Designing an antibody Fv against an EthD domain-containing protein

The target is an EthD domain-containing protein from Chloroflexota.

Target sequence (residues written without a prefix): MFKFVVIYYRVDDEAALEEFYSSTHLPLLEQLPGLQRLEVSRVTSQPFGRSRFHLMIETYFSSEAALREALLSRPGLEMMDALRPWSENKLIAWFYADSFAEER

Starting Fv (heavy chain H: and light chain L:, each numbered sequentially): VH: QVQLVQSGAEVKKPGSSVKVSCKASGGSLNNLIISWVRQAPGQGLEYLGWILPNVGLIKYNEKFKGRVTITADKSTSTAYMELSSLRSEDTAVYYCARLGGTYDKGGEYIAYWGQGTMVTVSS VL: DVVMTQSPLSLPVTLGQPASISCRSSQSVLLLGFMNFLYWFQQRPGQSPRRLIYKGSFRDSGVPDRFSGSGSGTDFTLKISRVEAEDVGVYYCMQGLQSPNTFGQGTKLEIK

This is the structural model for those sequences.
Amino acid sequence: MFKFVVIYYRVDDEAALEEFYSSTHLPLLEQLPGLQRLEVSRVTSQPFGRSRFHLMIETYFSSEAALREALLSRPGLEMMDALRPWSENKLIAWFYADSFAEER
Amino acid sequence: QVQLVQSGAEVKKPGSSVKVSCKASGGSLNNLIISWVRQAPGQGLEYLGWILPNVGLIKYNEKFKGRVTITADKSTSTAYMELSSLRSEDTAVYYCARLGGTYDKGGEYIAYWGQGTMVTVSS
Amino acid sequence: DVVMTQSPLSLPVTLGQPASISCRSSQSVLLLGFMNFLYWFQQRPGQSPRRLIYKGSFRDSGVPDRFSGSGSGTDFTLKISRVEAEDVGVYYCMQGLQSPNTFGQGTKLEIK
Repeated sequence: MFKFVVIYYRVDDEAALEEFYSSTHLPLLEQLPGLQRLEVSRVTSQPFGRSRFHLMIETYFSSEAALREALLSRPGLEMMDALRPWSENKLIAWFYADSFAEER
Repeated sequence: QVQLVQSGAEVKKPGSSVKVSCKASGGSLNNLIISWVRQAPGQGLEYLGWILPNVGLIKYNEKFKGRVTITADKSTSTAYMELSSLRSEDTAVYYCARLGGTYDKGGEYIAYWGQGTMVTVSS
Repeated sequence: DVVMTQSPLSLPVTLGQPASISCRSSQSVLLLGFMNFLYWFQQRPGQSPRRLIYKGSFRDSGVPDRFSGSGSGTDFTLKISRVEAEDVGVYYCMQGLQSPNTFGQGTKLEIK
């Protein structure tokens, strides 16, 4: 599986972050062609100190080509524009990765 | 249908300030990236900065650092751009706009540019 | 700042004929190797600008299919397959990848 990951850092107004995610980011994610799995993780704590991360979104695709096609779709292009303010303010980390899962 | 409606024309003296408003008519600005762009008479477009009102994220063009302030009021669905220490070179039409990104949730398109606000700085 | 250079700056065209406007950026506006942060705007006389093309080649809703955008990286083109009277105005390219957003100088399209 190939995945695209977005991690939101903590902000002073977390309710506003959650509103942006739920009303803007998530609806565009759900429209991505070829999306096979969506995982949303809210960071509760870390071993020492306060986590600088708040929200991690993982989207899974069958291949790198499928992810590229999804990001070039209309909802993908709109999603990238919607995330730009977060990226410009260094409030997200984002990347894609080749992932392997094994059930045990 | 949502439109971006701006405040009226202003005539200002050098050294003063101007504050232009941009209101979403028939909708909300909360999840919209609102940019500010100006156009001097007979000239091209020049970018000032943007705001995402819901979260309060703001980015300025460094050319205007210290003179431009962009804000928003969520309760009135209004964004503002204030330019201080006005000079005659600041005479322009000032626009609020959505320059990039298209948001089609709910089946209604939002207007991309306000009607413009003429600001005249007379020496 | 990324410098956006348009060519030509003045474009007289006969009605019904094609028109082509070039835009070159001083730095690549290509993200992730496939996504171009390049936009085209039209400003009709006495009106606010409107967006025609986003991400290099995608038409906004309601934009006639005679408008098309092409190119990648640093070189982009806006084409009008058959110019109509309503197409008179100034056309601007803009890059949206690097802050601040920057516009080309504009290309004035006129009917000759």

The effect of each sequence change, like every structure described here, is inferred from a computer model rather than measured.

The first variant changes the binder by H:N54A in CDR-H2 and L:K55G in CDR-L2. H:N54 only grazes the target's A16 and F20, while L:K55 lies against L77 and forms a salt bridge with D81. What follows for predicted binding is no net effect, and the starting design stays. The alanine brushes D13 and A16, and the glycine hardly reaches L77. The salt bridge seems dispensable here, perhaps because other contacts rearrange, with L:F37 settling against M80.

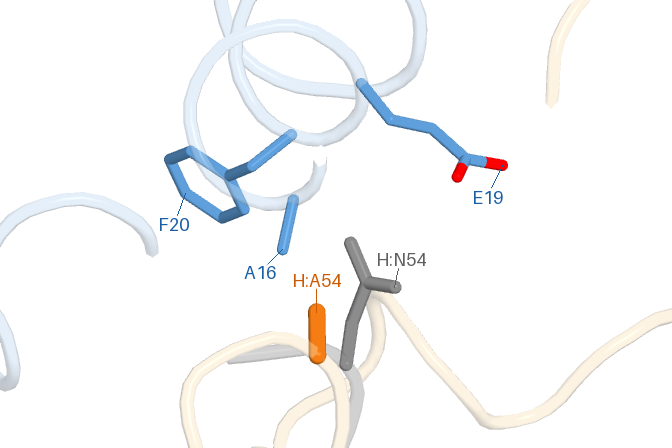
H:N54A near A16, E19 and F20, with the old side chain in gray, the new one in orange and target residues in blue. The close-ups each come from a single predicted structure, whose polar contacts are dashed; some don't hold up in repeat predictions, and the text doesn't count them.

Next come L:M35A in CDR-L1 and L:S99R in CDR-L3. The methionine rests on a hydrophobic patch formed by L71, L77 and M80, and the serine just reaches E88. After these replacements, the binder is expected to lose affinity relative to the best design so far. The model cannot place this variant reliably. Alanine is plausibly too short to cover the patch, though the arginine may also contribute.

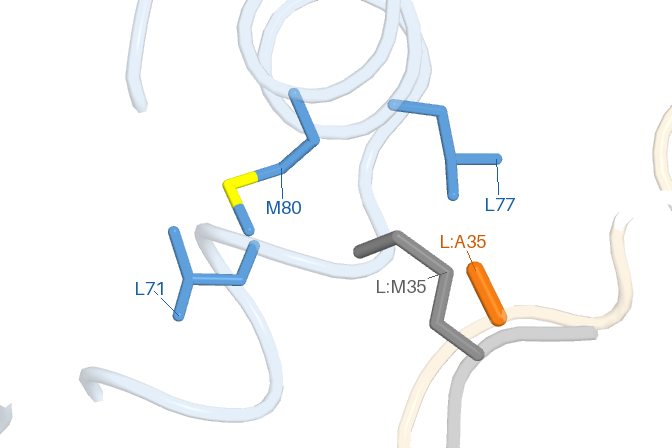
L:M35A beside the target's L71, L77 and M80.

H:K105V replaces a CDR-H3 lysine that skims S23. Per the model, binding moves neither up nor down relative to the best design so far. The valine makes no lasting contact, suggesting that this side chain matters little to the interface.

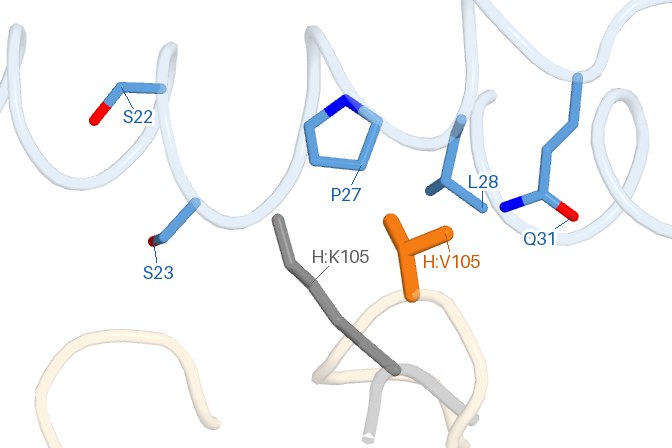
H:K105V with the target's S22, S23, P27, L28 and Q31.

The binder is next changed by L:F34V in CDR-L1 and L:N101Y in CDR-L3. The phenylalanine sits against R68, L71 and L72, and the asparagine hydrogen-bonds to R84. The predicted result is stronger binding, and both replacements are carried forward. Valine keeps the same neighbors with less bulk, while tyrosine lies along E88 and hydrogen-bonds to it. Elsewhere, L:L31 gains contact with W94, L:L32 with F4, and H:K59 with the backbone of E88. A better-seated CDR-L1 or the tyrosine's longer reach could each explain the gain.

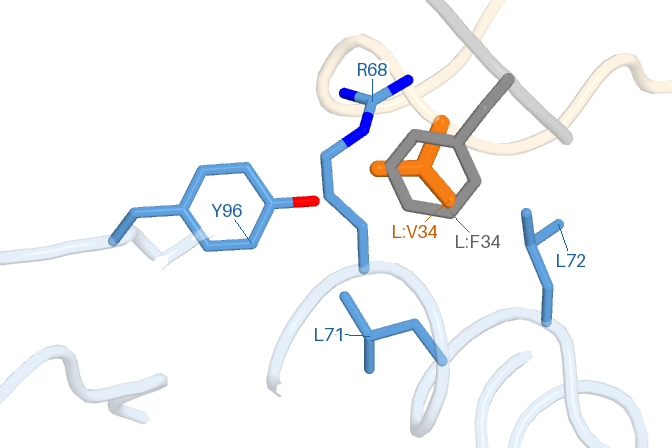
L:F34V among the target's R68, L71, L72 and Y96.

Another variant pairs H:Y103R in CDR-H3 with L:L31N in CDR-L1. The tyrosine leans on R74 and E78, and the leucine on W94. After the two replacements, modelled affinity is lower than that of the best design so far. H:R103 makes a backbone hydrogen bond with E78, and L:N31 scarcely meets W94. Losing a greasy contact with the tryptophan is a likely cost, although this pair does not isolate it.

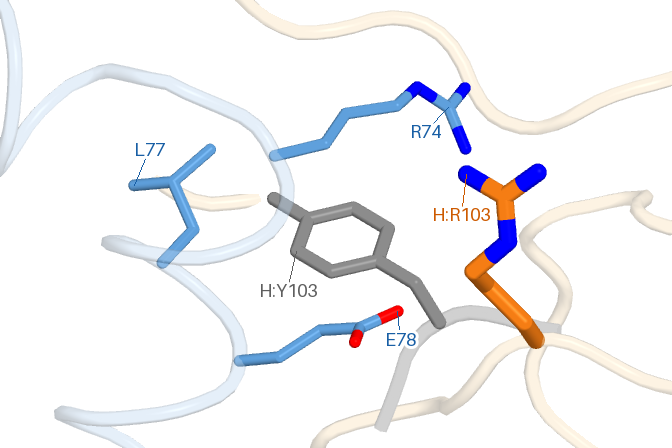
H:Y103R beside the target's R74, L77 and E78.

L:L32W in CDR-L1 comes with L:Y101H in CDR-L3. The leucine nestles against the strand residues F4, W94 and Y96, with a backbone hydrogen bond to Y96, and the tyrosine holds E88. Per the model, binding moves sharply downward from the best design so far. No trustworthy bound arrangement emerges, so contacts cannot explain the drop. Tryptophan may be too bulky, histidine may fall short of E88, or both.

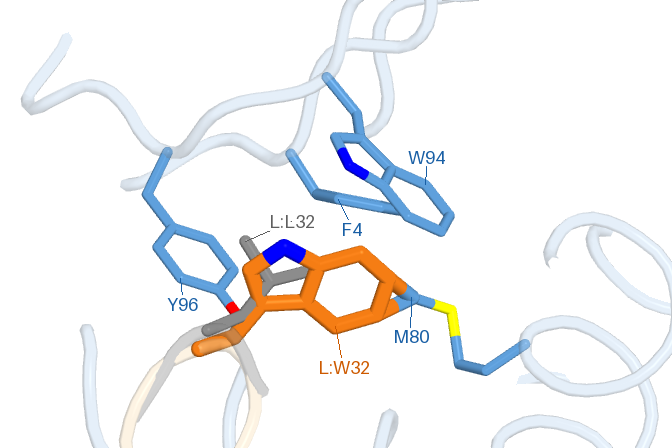
L:L32W with the target's F4, M80, W94 and Y96.

H:G106I puts a branched side chain on a CDR-H3 glycine that lightly touches R74. The computed effect on binding is negligible, and the replacement is not kept. H:T102 picks up contact with L77, but the isoleucine finds no steady partner, probably because it lies outside the interface.

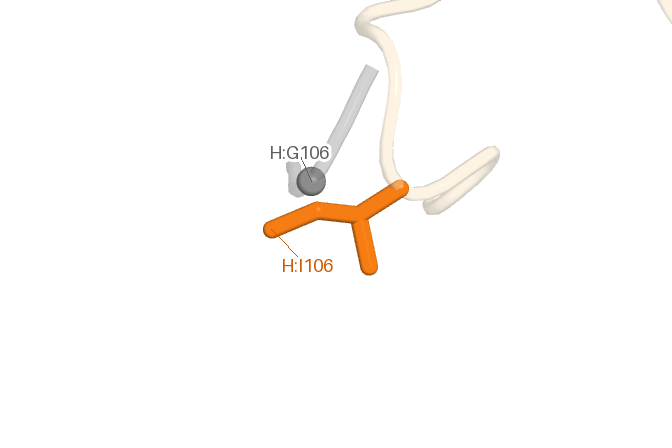
H:G106I, with no target residue close enough to be drawn.

In CDR-H2, H:L57F enlarges a leucine that rests on P85, W86 and L91. After this replacement, predicted affinity is on a par with the best design so far, so leucine stays. The ring covers the same residues and adds N89, while H:V55 loses touch with F20. Either hydrophobic side chain appears to serve this patch.

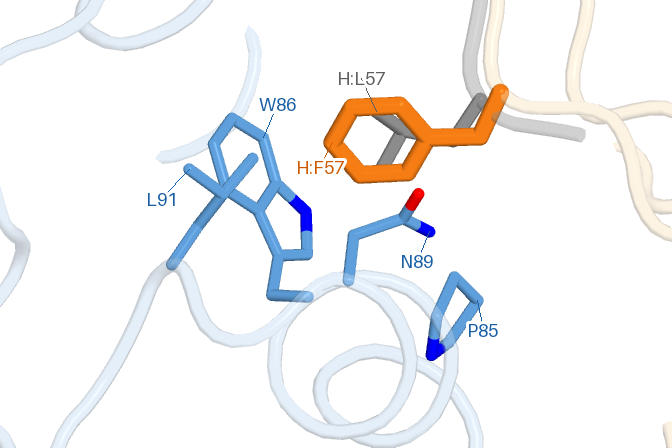
H:L57F against the target's P85, W86, N89 and L91.

L:L31K puts a lysine in place of the CDR-L1 leucine that contacts W94. In the model, binding falls far below that of the best design so far, and the variant has no dependable placement on the target. This time the loss belongs to a single replacement. Lysine probably gives up hydrophobic contact with W94, as asparagine did, and may also bring an unwelcome positive charge near R84.

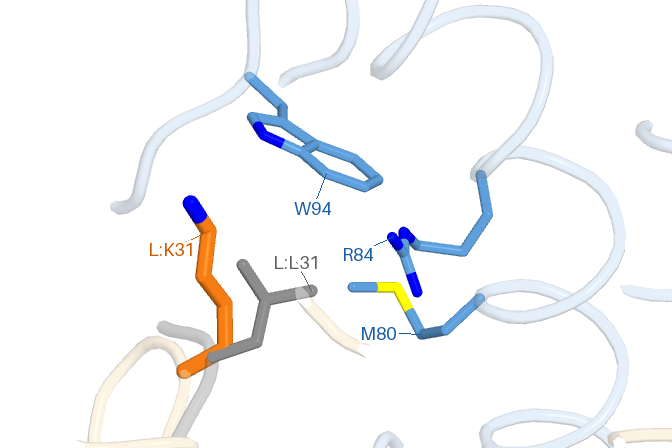
L:L31K laid onto the earlier design's pose, with the target's M80, R84 and W94.

One position along, the binder is changed by L:L32Y, replacing the leucine that lies on F4, W94 and Y96. What follows is no net change in predicted binding, and leucine is retained. The tyrosine still touches Y96 but otherwise lies against E64, L67, R68 and L71, with a hydrogen bond to E64 and a backbone one to R68. These new contacts may offset those lost, which include L:L31 against W94.

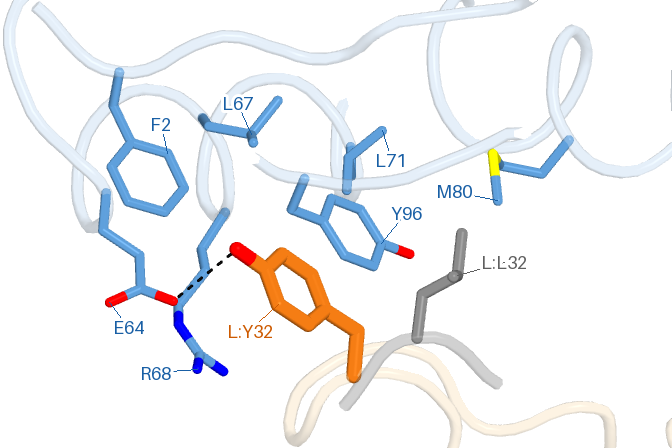
L:L32Y among target residues including E64, L67, R68, L71 and Y96.

The next variant combines H:Y103D in CDR-H3 with L:L32T in CDR-L1, replacing the tyrosine beside R74 and E78 and that same strand-facing leucine. After both, the binder is expected to show a large loss in affinity relative to the best design so far. Its position on the target is too uncertain to read contacts from. Aspartate could repel E78, and threonine could be too small and polar for the aromatic patch, but their effects cannot be separated.

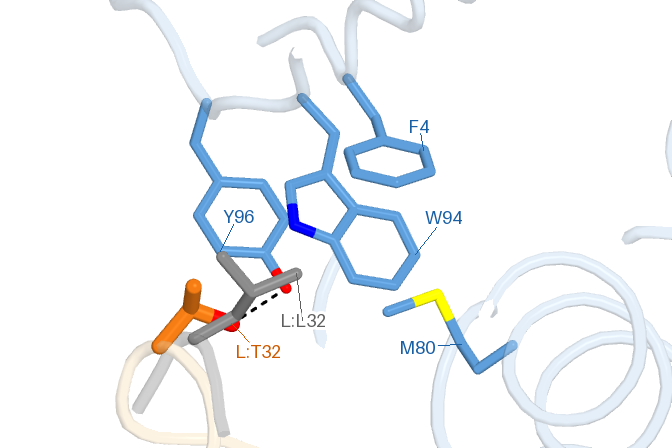
L:L32T with the target's F4, M80, W94 and Y96.

H:V55Y replaces a CDR-H2 valine that touches F20 and W86. Per the model, binding moves upward, making this the best design so far. The tyrosine keeps both contacts, extends to A16 and hydrogen-bonds to E19, although H:N31 loses a hydrogen bond to T24. A ring tipped with a hydroxyl seems well suited to a hydrophobic patch with an acidic rim.

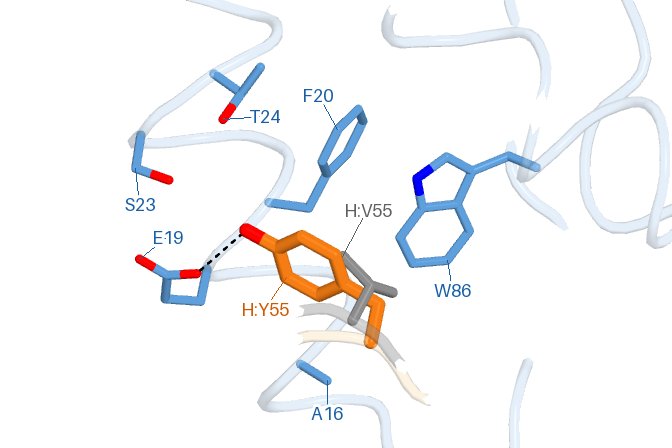
H:V55Y among target residues including A16, E19, F20 and W86.

The binder is now changed by H:Y103R alone. In the current design, this CDR-H3 tyrosine touches the target's L28 and makes a backbone hydrogen bond with E78. Predicted binding is essentially unaffected, and tyrosine stays. Arginine lies along E78 and forms a salt bridge with it, apparently an even trade. That points to L:L31N as the likelier cause of the earlier paired loss, though the surrounding design has since changed.

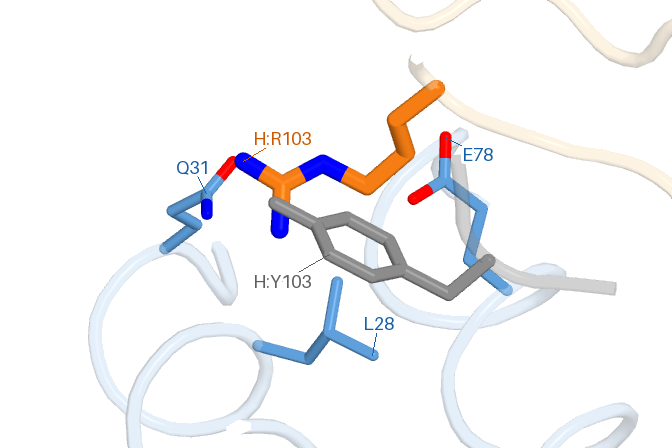
H:Y103R with the target's L28, Q31 and E78, the old binder laid onto the new pose.

H:G100F in CDR-H3 is paired with L:F37E in CDR-L1. The glycine has no stable target contact, and the phenylalanine rests against R84. After these replacements, the binder shows a large predicted gain in affinity over the best design so far, and both are carried forward. H:F100 presses on D81 and R84, while L:E37 forms a salt bridge with R84 despite sitting near the negative D81. H:Y109 also gains contact with L77, and H:W50 loses its hydrogen bond to E88. The heavy chain may take over the job of covering R84 while the light chain supplies a countercharge, but neither replacement is tested alone.

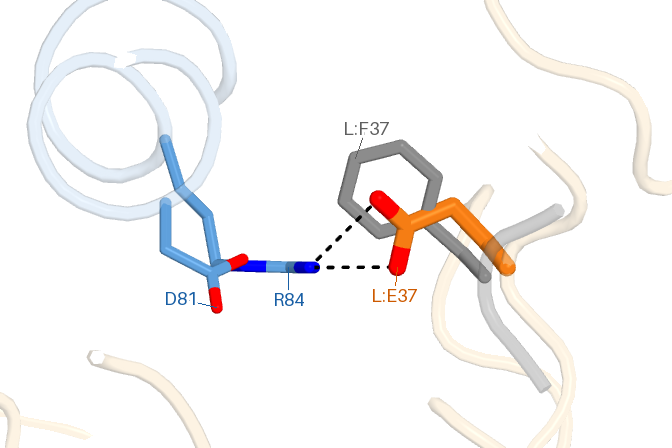
L:F37E beside the target's D81 and R84.

Then come L:V34W in CDR-L1 and L:Q98K in CDR-L3. The valine fits against R68, L71 and L72, and the glutamine only brushes E88. Per the model, binding moves downward from the best design so far. Tryptophan keeps the valine's partners and adds a hydrogen bond to Y96, while lysine finds no steady partner. However, L:G33 loses its backbone hydrogen bond to R68, and L:M35 and H:Y109 come away from L77. The large ring may unseat its neighbors, though an effect of the lysine cannot be excluded.

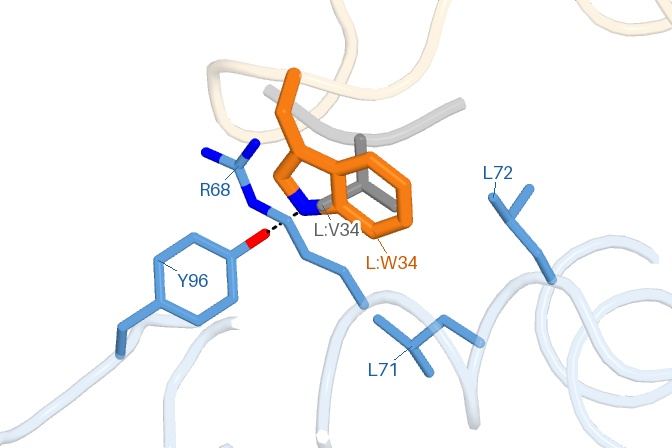
L:V34W among the target's R68, L71, L72 and Y96.

Another variant changes the binder by H:I58T in CDR-H2 and L:M35I in CDR-L1. H:I58 makes a backbone hydrogen bond with N89, and L:M35 covers L71, L77 and M80. No net effect on modelled binding follows, and neither replacement is kept. Both new residues preserve those contacts, though the framework residue L:Y54 lets go of L77 and D81. A backbone bond need not depend on the side chain, and isoleucine seems an adequate hydrophobic stand-in for methionine.

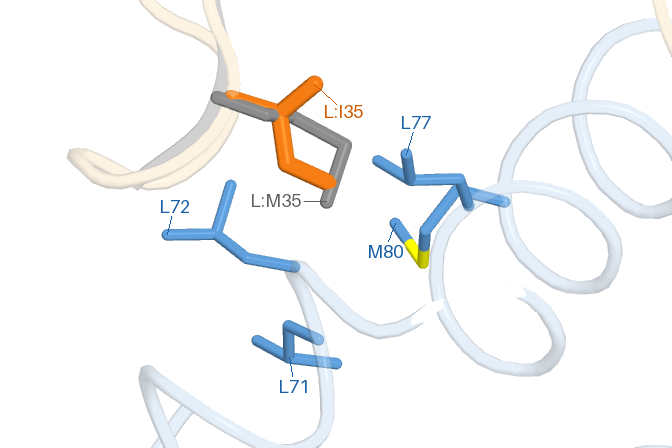
L:M35I, from the variant with H:I58T, beside the target's L71, L72, L77 and M80.

L:M35I is also paired with L:F58Y in CDR-L2, where the phenylalanine shares L77 with the methionine. After these replacements, expected affinity is level with the best design so far, which stays unchanged. Isoleucine touches L77 and M80 but not L71, while tyrosine keeps L77 and hydrogen-bonds to the backbone of L72. The added bond may do little more than replace one to water.

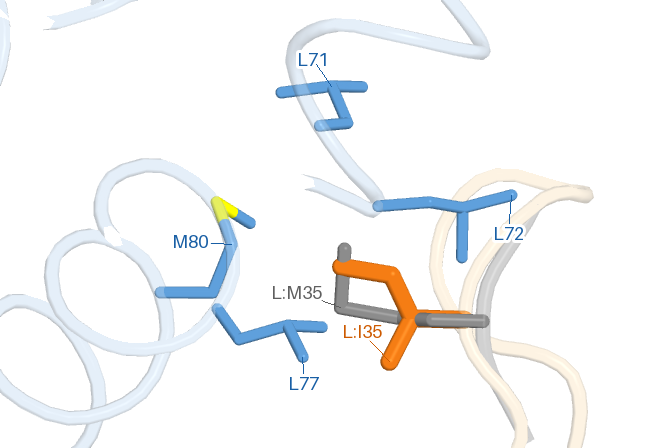
L:M35I, from the variant with L:F58Y, beside the target's L71, L72, L77 and M80.

The best design overall carries H:V55Y, H:G100F, L:F34V, L:F37E and L:N101Y. It is predicted to bind far better than the start, with a confidently modelled interface.

Final sequence: VH: QVQLVQSGAEVKKPGSSVKVSCKASGGSLNNLIISWVRQAPGQGLEYLGWILPNYGLIKYNEKFKGRVTITADKSTSTAYMELSSLRSEDTAVYYCARLFGTYDKGGEYIAYWGQGTMVTVSS VL: DVVMTQSPLSLPVTLGQPASISCRSSQSVLLLGVMNELYWFQQRPGQSPRRLIYKGSFRDSGVPDRFSGSGSGTDFTLKISRVEAEDVGVYYCMQGLQSPYTFGQGTKLEIK

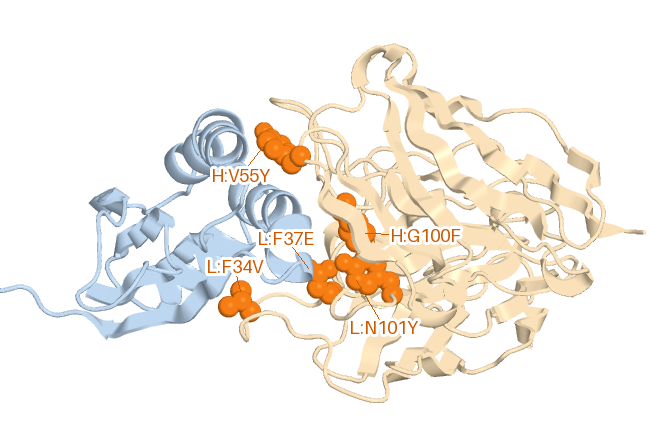
The whole final complex, with the target in pale blue, the binder in pale orange and side chains that differ from the start as orange spheres.

The predictions favor a binder that surrounds the target's charged helical residues D81, R84 and E88 with rings and polar partners. An aromatic H:F100 and an acidic L:E37 meet R84 together, and L:Y101 hydrogen-bonds to both R84 and E88, though each entered as half of a pair. On one side, H:Y55 covers A16, F20 and W86 while reaching E19, and leucine or phenylalanine at H:57 covers P85 and W86.

On the other side, the predictions favor hydrophobic residues in CDR-L1: leucine at L:31, leucine at L:32 against F4, W94 and Y96 (tyrosine is tolerated), a compact valine at L:34, and methionine or isoleucine at L:35 against L77 and M80. The clearest thing to avoid is lysine at L:31, and probably asparagine too. Paired replacements also cast suspicion on tryptophan or threonine at L:32, tryptophan at L:34, alanine at L:35 and aspartate at H:103. Hydrophobic side chains at H:105 and H:106, which find nothing to hold on the target, bring no predicted benefit.